# Side chains at a minibinder interface with a CheY-like protein

The target was a CheY-like chemotaxis protein from Pigmentiphaga litoralis.

Target sequence: MSLTPASSDPVTGLRVLVVDDHMDAAEALGILLEVFGHDVKTSFDGQQAIDTIVAWEPDLVLMDLSLPVVDGYEAGKRVQAHVASHPDFPLPYMAALSGFSGDAERERTAQCGYARHLVKPVGPDQLKAVIAEAARHRDARNASAAG

Starting binder: NKKKDRKSYFAELFKKFFDNMNYDELKEAFEELIEYFIRKNKDDKEIQEVVKEFEKKFLNGDKDDYEELAELILEFLKEIVKYRRRRRRRRRRR

Predicted starting complex, target first:
């Protein structure tokens, strides 16, 4: 099994933003995604995350919910507001990272604009699935532009 | 202790990936990591020295020792994280 997707000819090379106030956690997940063939940036609080989303236009955002200054719930709401007020801004695929797995937590994240909720630590099956979903989201945007 | 907790998350993340790999797959993953960091950091002697150190450790280790290789990979990745922090600090001063 190869860790690099560049040897097959599918749509790859997502821009992925990893957000976690624990720098080691953000960098660890970021390295893994880089090896998988993606462009990765990291942010360590919710405001940095919002600024990076607006400036870099990631395809996928993996956002820890427990962040200082602006938490992940508020960051999600602000990204949705930005998308709503900027018609040309491409909506990133938003996935929440949490230590909690209850239905109330999933509902809360959905109300804040998150398409996925992942329980930490993120395993290979979860990560593979969310990457595939984000790639389909990006491909849909490319097909619209081309067509 | 606080140190143990922080190392625990890093190790837990990569353990989830390692537990689904046999030795040959883990070796292939290590080789891909090495190649990735060589390619991305061609002009960076600091990273090249880290890579050489860990390749040497691998060649000097016991063949087919899964636990030894898994620990080597974790150690390598921790050194990469330390390097990135040093680079980030230097760039911030500019």
């Amino acid at each position: 099994m190869s860790l690099t997707p560049a040897s097959s000819d599918p749509v790859t090379g997502l821009r992925v933003l990893v957000v976690d106030d624990h720098m080691d956690a953000a960098e660890a997940l970021g390295i893994l995604l880089e090896v998988f063939g993606h462009d990765v940036k990291t942010s360590f609080d919710g405001q940095q995350a919002i600024d990076t989303i607006v400036a870099w236009e990631p395809d996928l955002v993996l956002m820890d919910l427990s962040l200082p200054v602006v938490d992940g719930y508020e960051a999600g709401k602000r990204v949705q507001a930005h998308v709503a007020s900027h018609p040309d801004f491409p909506l990133p695929y938003m996935a929440a990272l949490s230590g909690f797995s209850g239905d109330a937590e999933r509902e809360r994240t959905a109300q804040c604009g998150y398409a996925r909720h992942l329980v930490k630590p993120v395993g290979p099956d979860q990560l593979k699935a969310v990457i595939a979903e984000a790639a389909r989201h990006r491909d849909a945007r490319n097909a619209s532009a081309a067509g | 202790n606080k140190k143990k907790d922080r190392k625990s998350y890093f190790a837990e993340l990569f353990k989830k990936f390692f537990d689904n790999m046999n030795y040959d797959e883990l070796k292939e993953a290590f080789e891909e990591l090495i190649e990735y960091f060589i390619r991305k950091n061609k002009d960076d002697k600091e990273i090249q020295e880290v890579v050489k150190e860990f390749e040497k450790k691998f060649l000097n280790g016991d063949k087919d020792d899964y636990e030894e290789l898994a620990e080597l990979i974790l150690e390598f990745l921790k050194e990469i994280v330390k390097y990135r922090r040093r680079r980030r600090r230097r760039r911030r001063r500019r």

All structures and binding effects were computed rather than measured.

## The aromatic face and its rim

The first candidate, F10N+F17V+Y36I+V81K, ranked far lower than the starting binder, which remained the template. Originally, binder F17 lay among target L32, F36, G123, P124 and L127, F10 covered target D24 and A28, Y36 hydrogen-bonded to target E34, and V81 touched target E27. The candidate could not be placed reliably. Losing three aromatic rings plausibly removed too much packing, but no single substitution could be blamed.

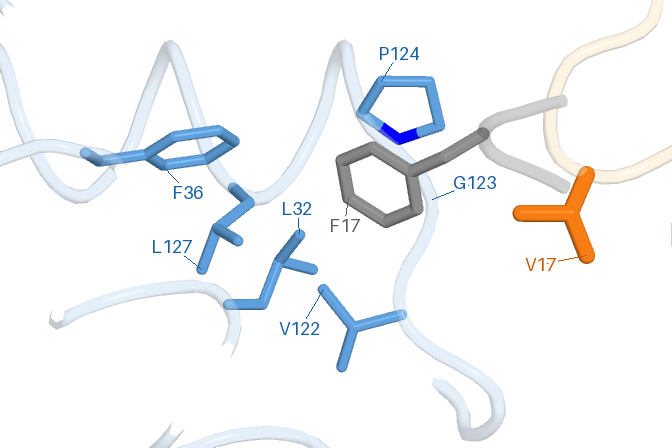
F17V overlaid on the earlier pose near target L32, F36 and P124, with the old side chain gray, the new one orange and target residues blue. Each close-up shows one of several predicted models, with close polar atoms joined by dashes; the text counts only contacts that most of the models share.

N20E was predicted to be neutral and was not kept. On helix 1, glutamate met target P124 more fully than asparagine had, but brought its charge near target D125. Packing and repulsion may have offset each other.

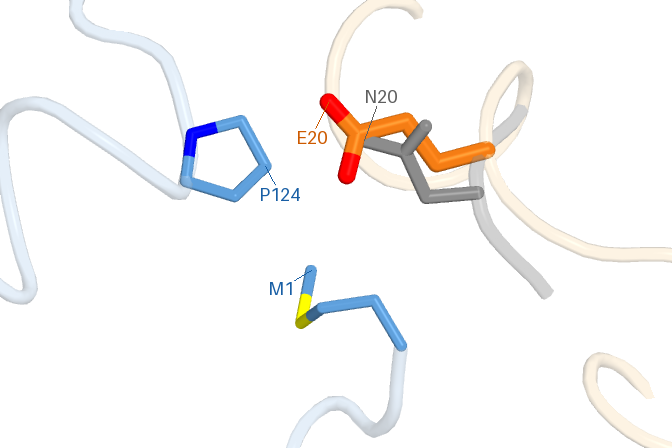
N20E beside target M1 and P124.

## Helix 2 and the nonpolar patch

With A29L, predicted binding was greatly improved. Alanine had touched target L3, whereas leucine reached target L32 and F36, probably filling hydrophobic space that a methyl group could not. The binder shifted, bringing its L77 against target L32 and its F10 and V81 against target A25 and A28, respectively, although K16 lost a hydrogen bond to the target P121 backbone. This candidate became the template.

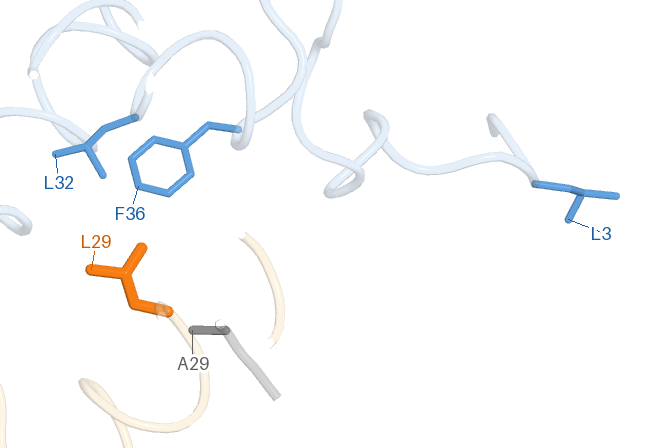
A29L with target L3, L32 and F36.

I34L left predicted binding essentially unchanged, and the template stood. Although this position was also on helix 2, neither isomer made a lasting contact with the target.

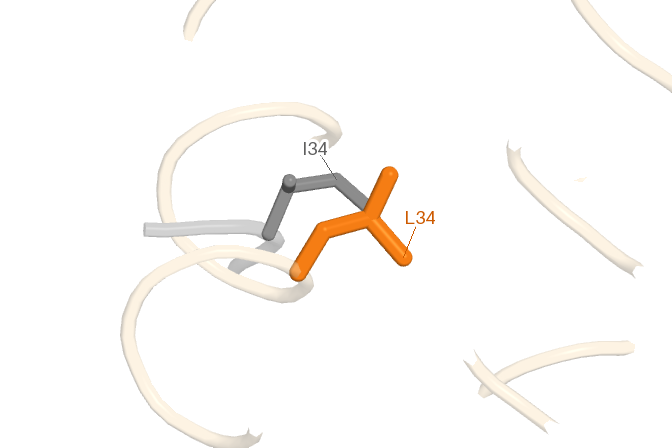
I34L, with no target residue close enough to draw.

## Along helix 1

Y9F+F14L+K16Q+M21V was expected to reduce affinity sharply. Binder F14 had spanned target A28, L29 and L32, but leucine only grazed L32, which binder F17 also stopped touching. Residue 9 moved from target H22 and A25 to K120, residue 21 moved from target P124 to L3, and Q16 stayed on target P121. Thinner coverage of target L32 was a likely cause, though the substitutions were not separated.

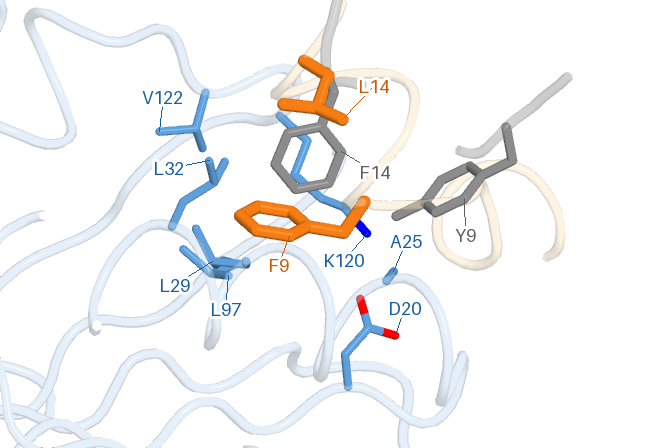
Y9F and F14L near target A25, L29, L32 and K120, with the old binder overlaid on the new pose.

K16I ranked lower than the template. Isoleucine still touched target P121, but binder F17 lost target G123 and binder L77 lost target L32. Lysine's long, flexible chain may have accommodated the surrounding packing better than a branched one.

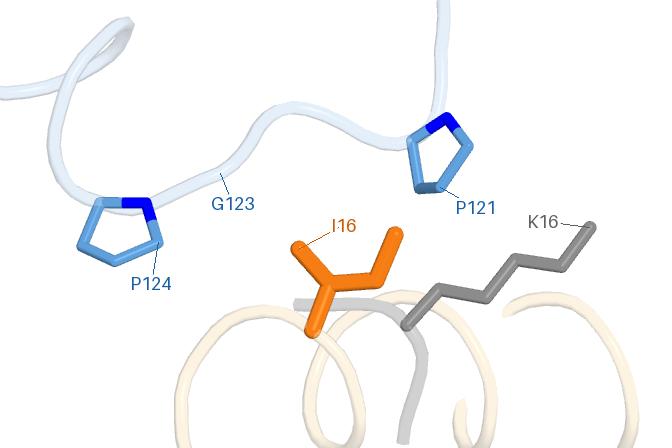
K16I beside target P121, G123 and P124.

## The target's acidic edge

L13I+I80L+V81Q+R85Y was predicted to destabilize the complex severely. On helix 4, R85 had formed salt bridges with target D24 and E27, and I80 had rested on target I31; neither replacement held a contact. Q81 hydrogen-bonded to target E27 but gave up valine's packing on target D24 and A28, while I13 met target A25 and A28 in a shifted pose. The new contacts apparently could not make up for the lost charge pairing and packing.

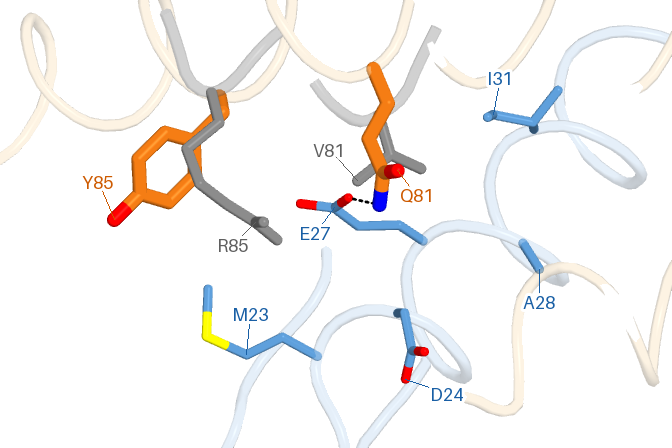
V81Q and R85Y near target D24, E27, A28 and I31.

Y36M was predicted to be strongly deleterious. Methionine preserved the packing against target E34 and V35 but could not donate tyrosine's hydrogen bond to E34. The binder also moved, separating its L77 from target L32. This site therefore seemed to need the hydroxyl, the rigid ring, or both.

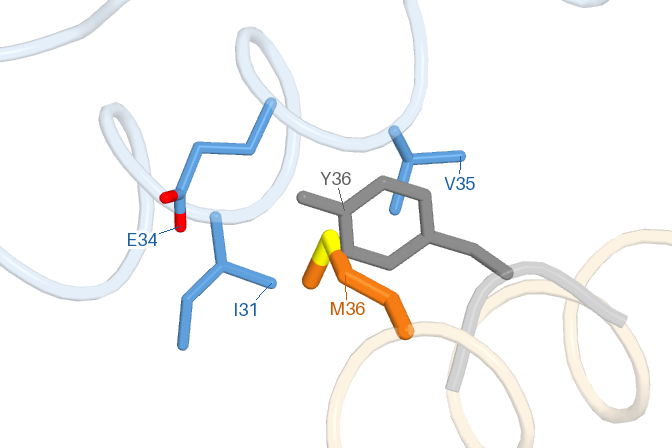
Y36M with target I31, E34 and V35.

## Around target L32

L29M reduced predicted binding. Leucine had engaged target L32 and F36, whereas methionine merely brushed L32. Taken with the original alanine, this suggested that shape mattered as well as size: branched leucine fitted better than either a short side chain or a flexible, linear one.

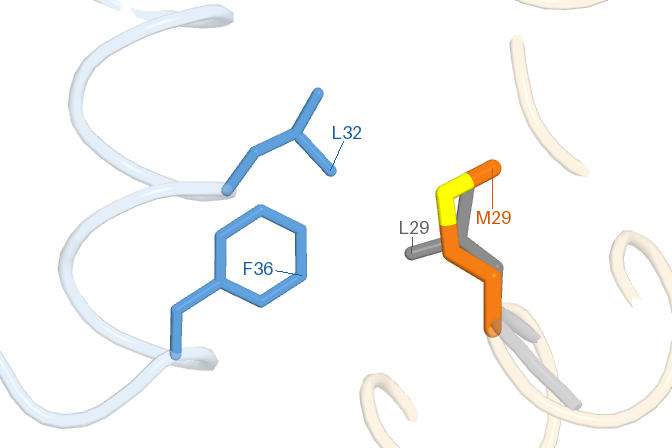
L29M beside target L32 and F36.

F10R+F14Y+L77I+R88H ranked far below the template. Where F10 had covered target D24, A25 and A28, arginine only skimmed target H22 and D24. Y14 kept target A28 but lost L29 and L32, perhaps because its hydroxyl suited those leucines poorly. I77 exchanged target I31 for A28, and H88 lacked arginine's salt bridge to target E27. Any of these losses could have contributed.

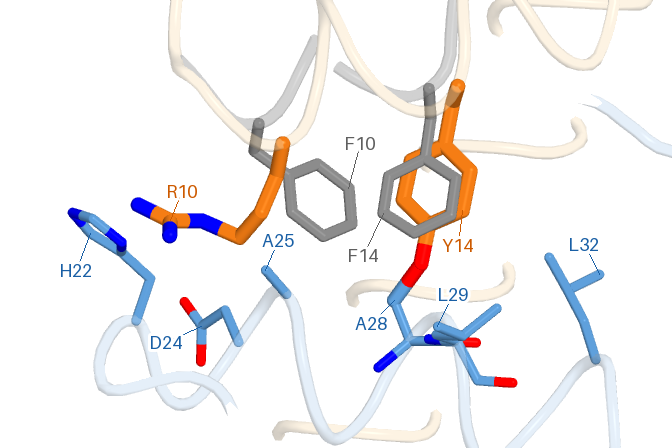
F14Y and F10R near target D24, A28, L29 and L32.

For F17W, predicted binding was greatly reduced. Tryptophan retained phenylalanine's contacts with target L32, G123, P124 and L127, and added target F36 and a hydrogen bond to the target V122 backbone. However, the pose changed, and binder Y9, F10 and L33 lost target H22, A25 and V35, respectively. The larger ring probably gained local contacts at the expense of the overall fit.

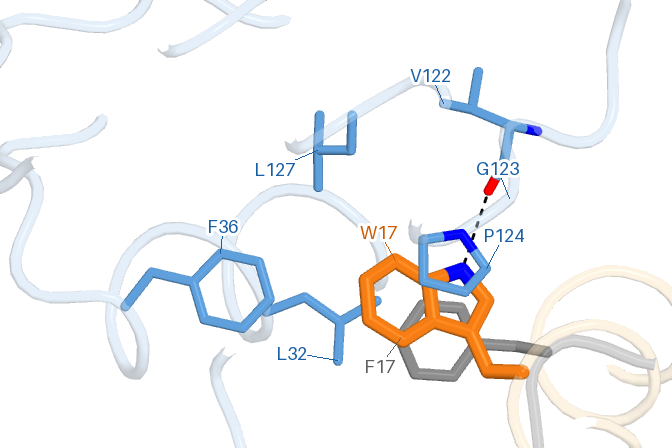
F17W near target L32, F36, V122 and P124, with the old binder overlaid on the new pose.

## The periphery

V50I was predicted to be neutral. Neither side chain at this helix 3 position engaged the target consistently, and the template still carried only A29L.

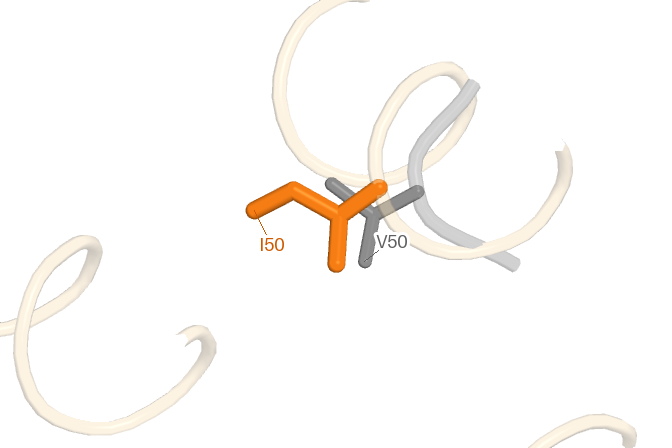
V50I, with no target residue near enough to show.

K2R+R6E+N20E+K82Q was expected to enhance affinity and became the template. Unlike R6, which had no stable contact, E6 lay against target H22 and hydrogen-bonded to the target M23 backbone, despite the nearby negative charge of target D24. Q82 newly grazed target D24, residue 2 stayed free of the target, and E20 remained on target P124, near D125. Since N20E alone had been neutral earlier, E6 was a plausible contributor, but its effect was never isolated.

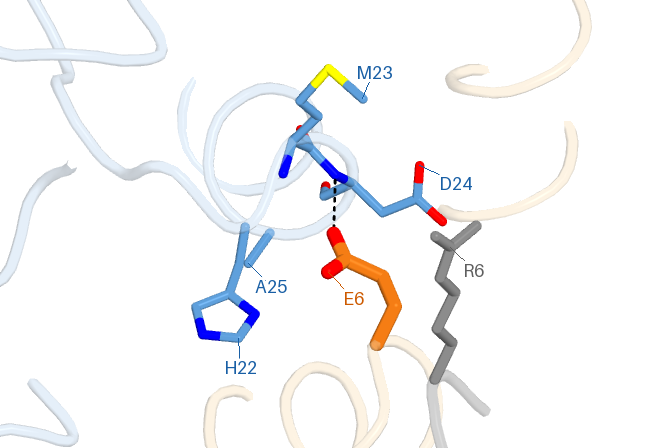
R6E with target H22, M23, D24 and A25.

## The central face of helix 1

L13I ranked level with the new template and was not adopted. Both isomers rested on target P121. This tolerance hinted that the earlier combination containing L13I had suffered mainly from its helix 4 substitutions, although the template had since changed.

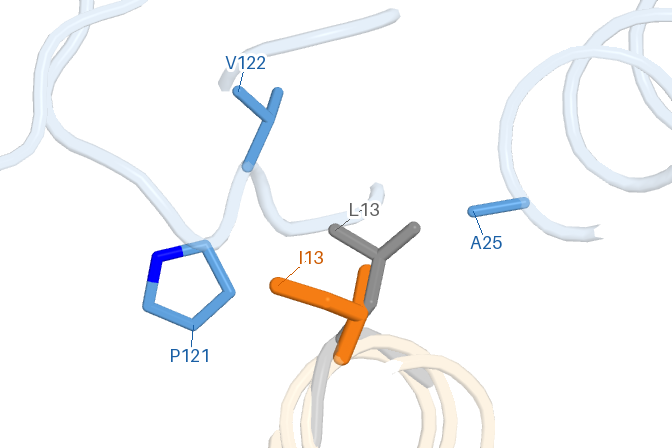
L13I near target A25, P121 and V122.

E6I+F14I+F17V+R84M was predicted to be highly deleterious. In the template, E6 had bonded to the target M23 backbone, both phenylalanines had covered target L32 and its surroundings, and R84 had paired with target E34. No dependable pose emerged, so new contacts could not be assessed. Both candidates containing F17V shared this result, but each carried other substitutions.

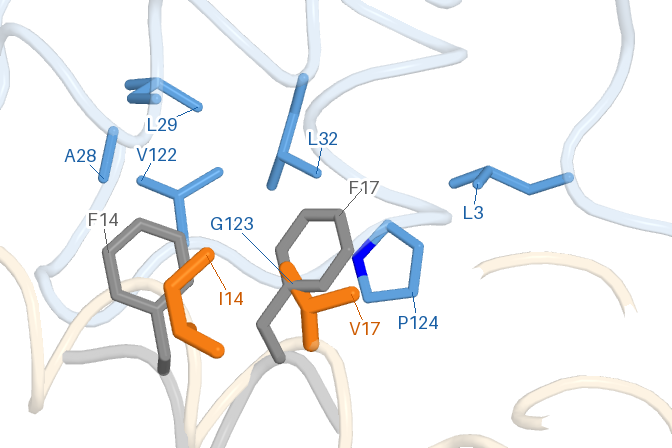
F17V and F14I overlaid on the earlier pose near target A28, L29, L32 and P124.

## The whole interface

The best design carried K2R+R6E+N20E+A29L+K82Q. It ranked far higher than the start, and its interface was predicted with confidence.

Final binder: NRKKDEKSYFAELFKKFFDEMNYDELKELFEELIEYFIRKNKDDKEIQEVVKEFEKKFLNGDKDDYEELAELILEFLKEIVQYRRRRRRRRRRR

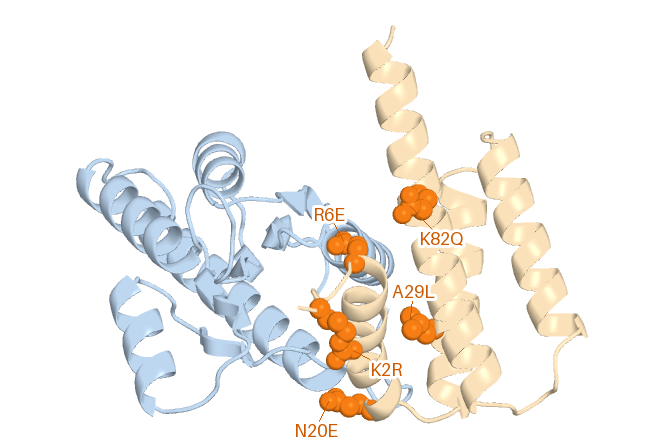
The final complex, with the target pale blue, the binder pale orange and side chains that differ from the start as orange spheres.

The predictions favored closely fitted hydrophobic side chains over target A28, L29, I31, L32 and F36: phenylalanines at binder positions 10, 14 and 17 and leucine at 29, supported by L77, I80 and V81. Along the acidic edge, they favored binder Y36 and R84 facing target E34, R85 facing target D24 and E27, and R88 facing target E27. Lysine at 16 suited target P121, and glutamate at 6 may have helped by accepting a backbone hydrogen bond.

Single substitutions supported the choices at binder positions 16, 17, 29 and 36; the rest were inferred from contacts and combinations. The predictions argued against isoleucine at 16, tryptophan at 17, alanine or methionine at 29 and methionine at 36, and against combinations that stripped away the aromatic rings or the arginines facing the acidic edge.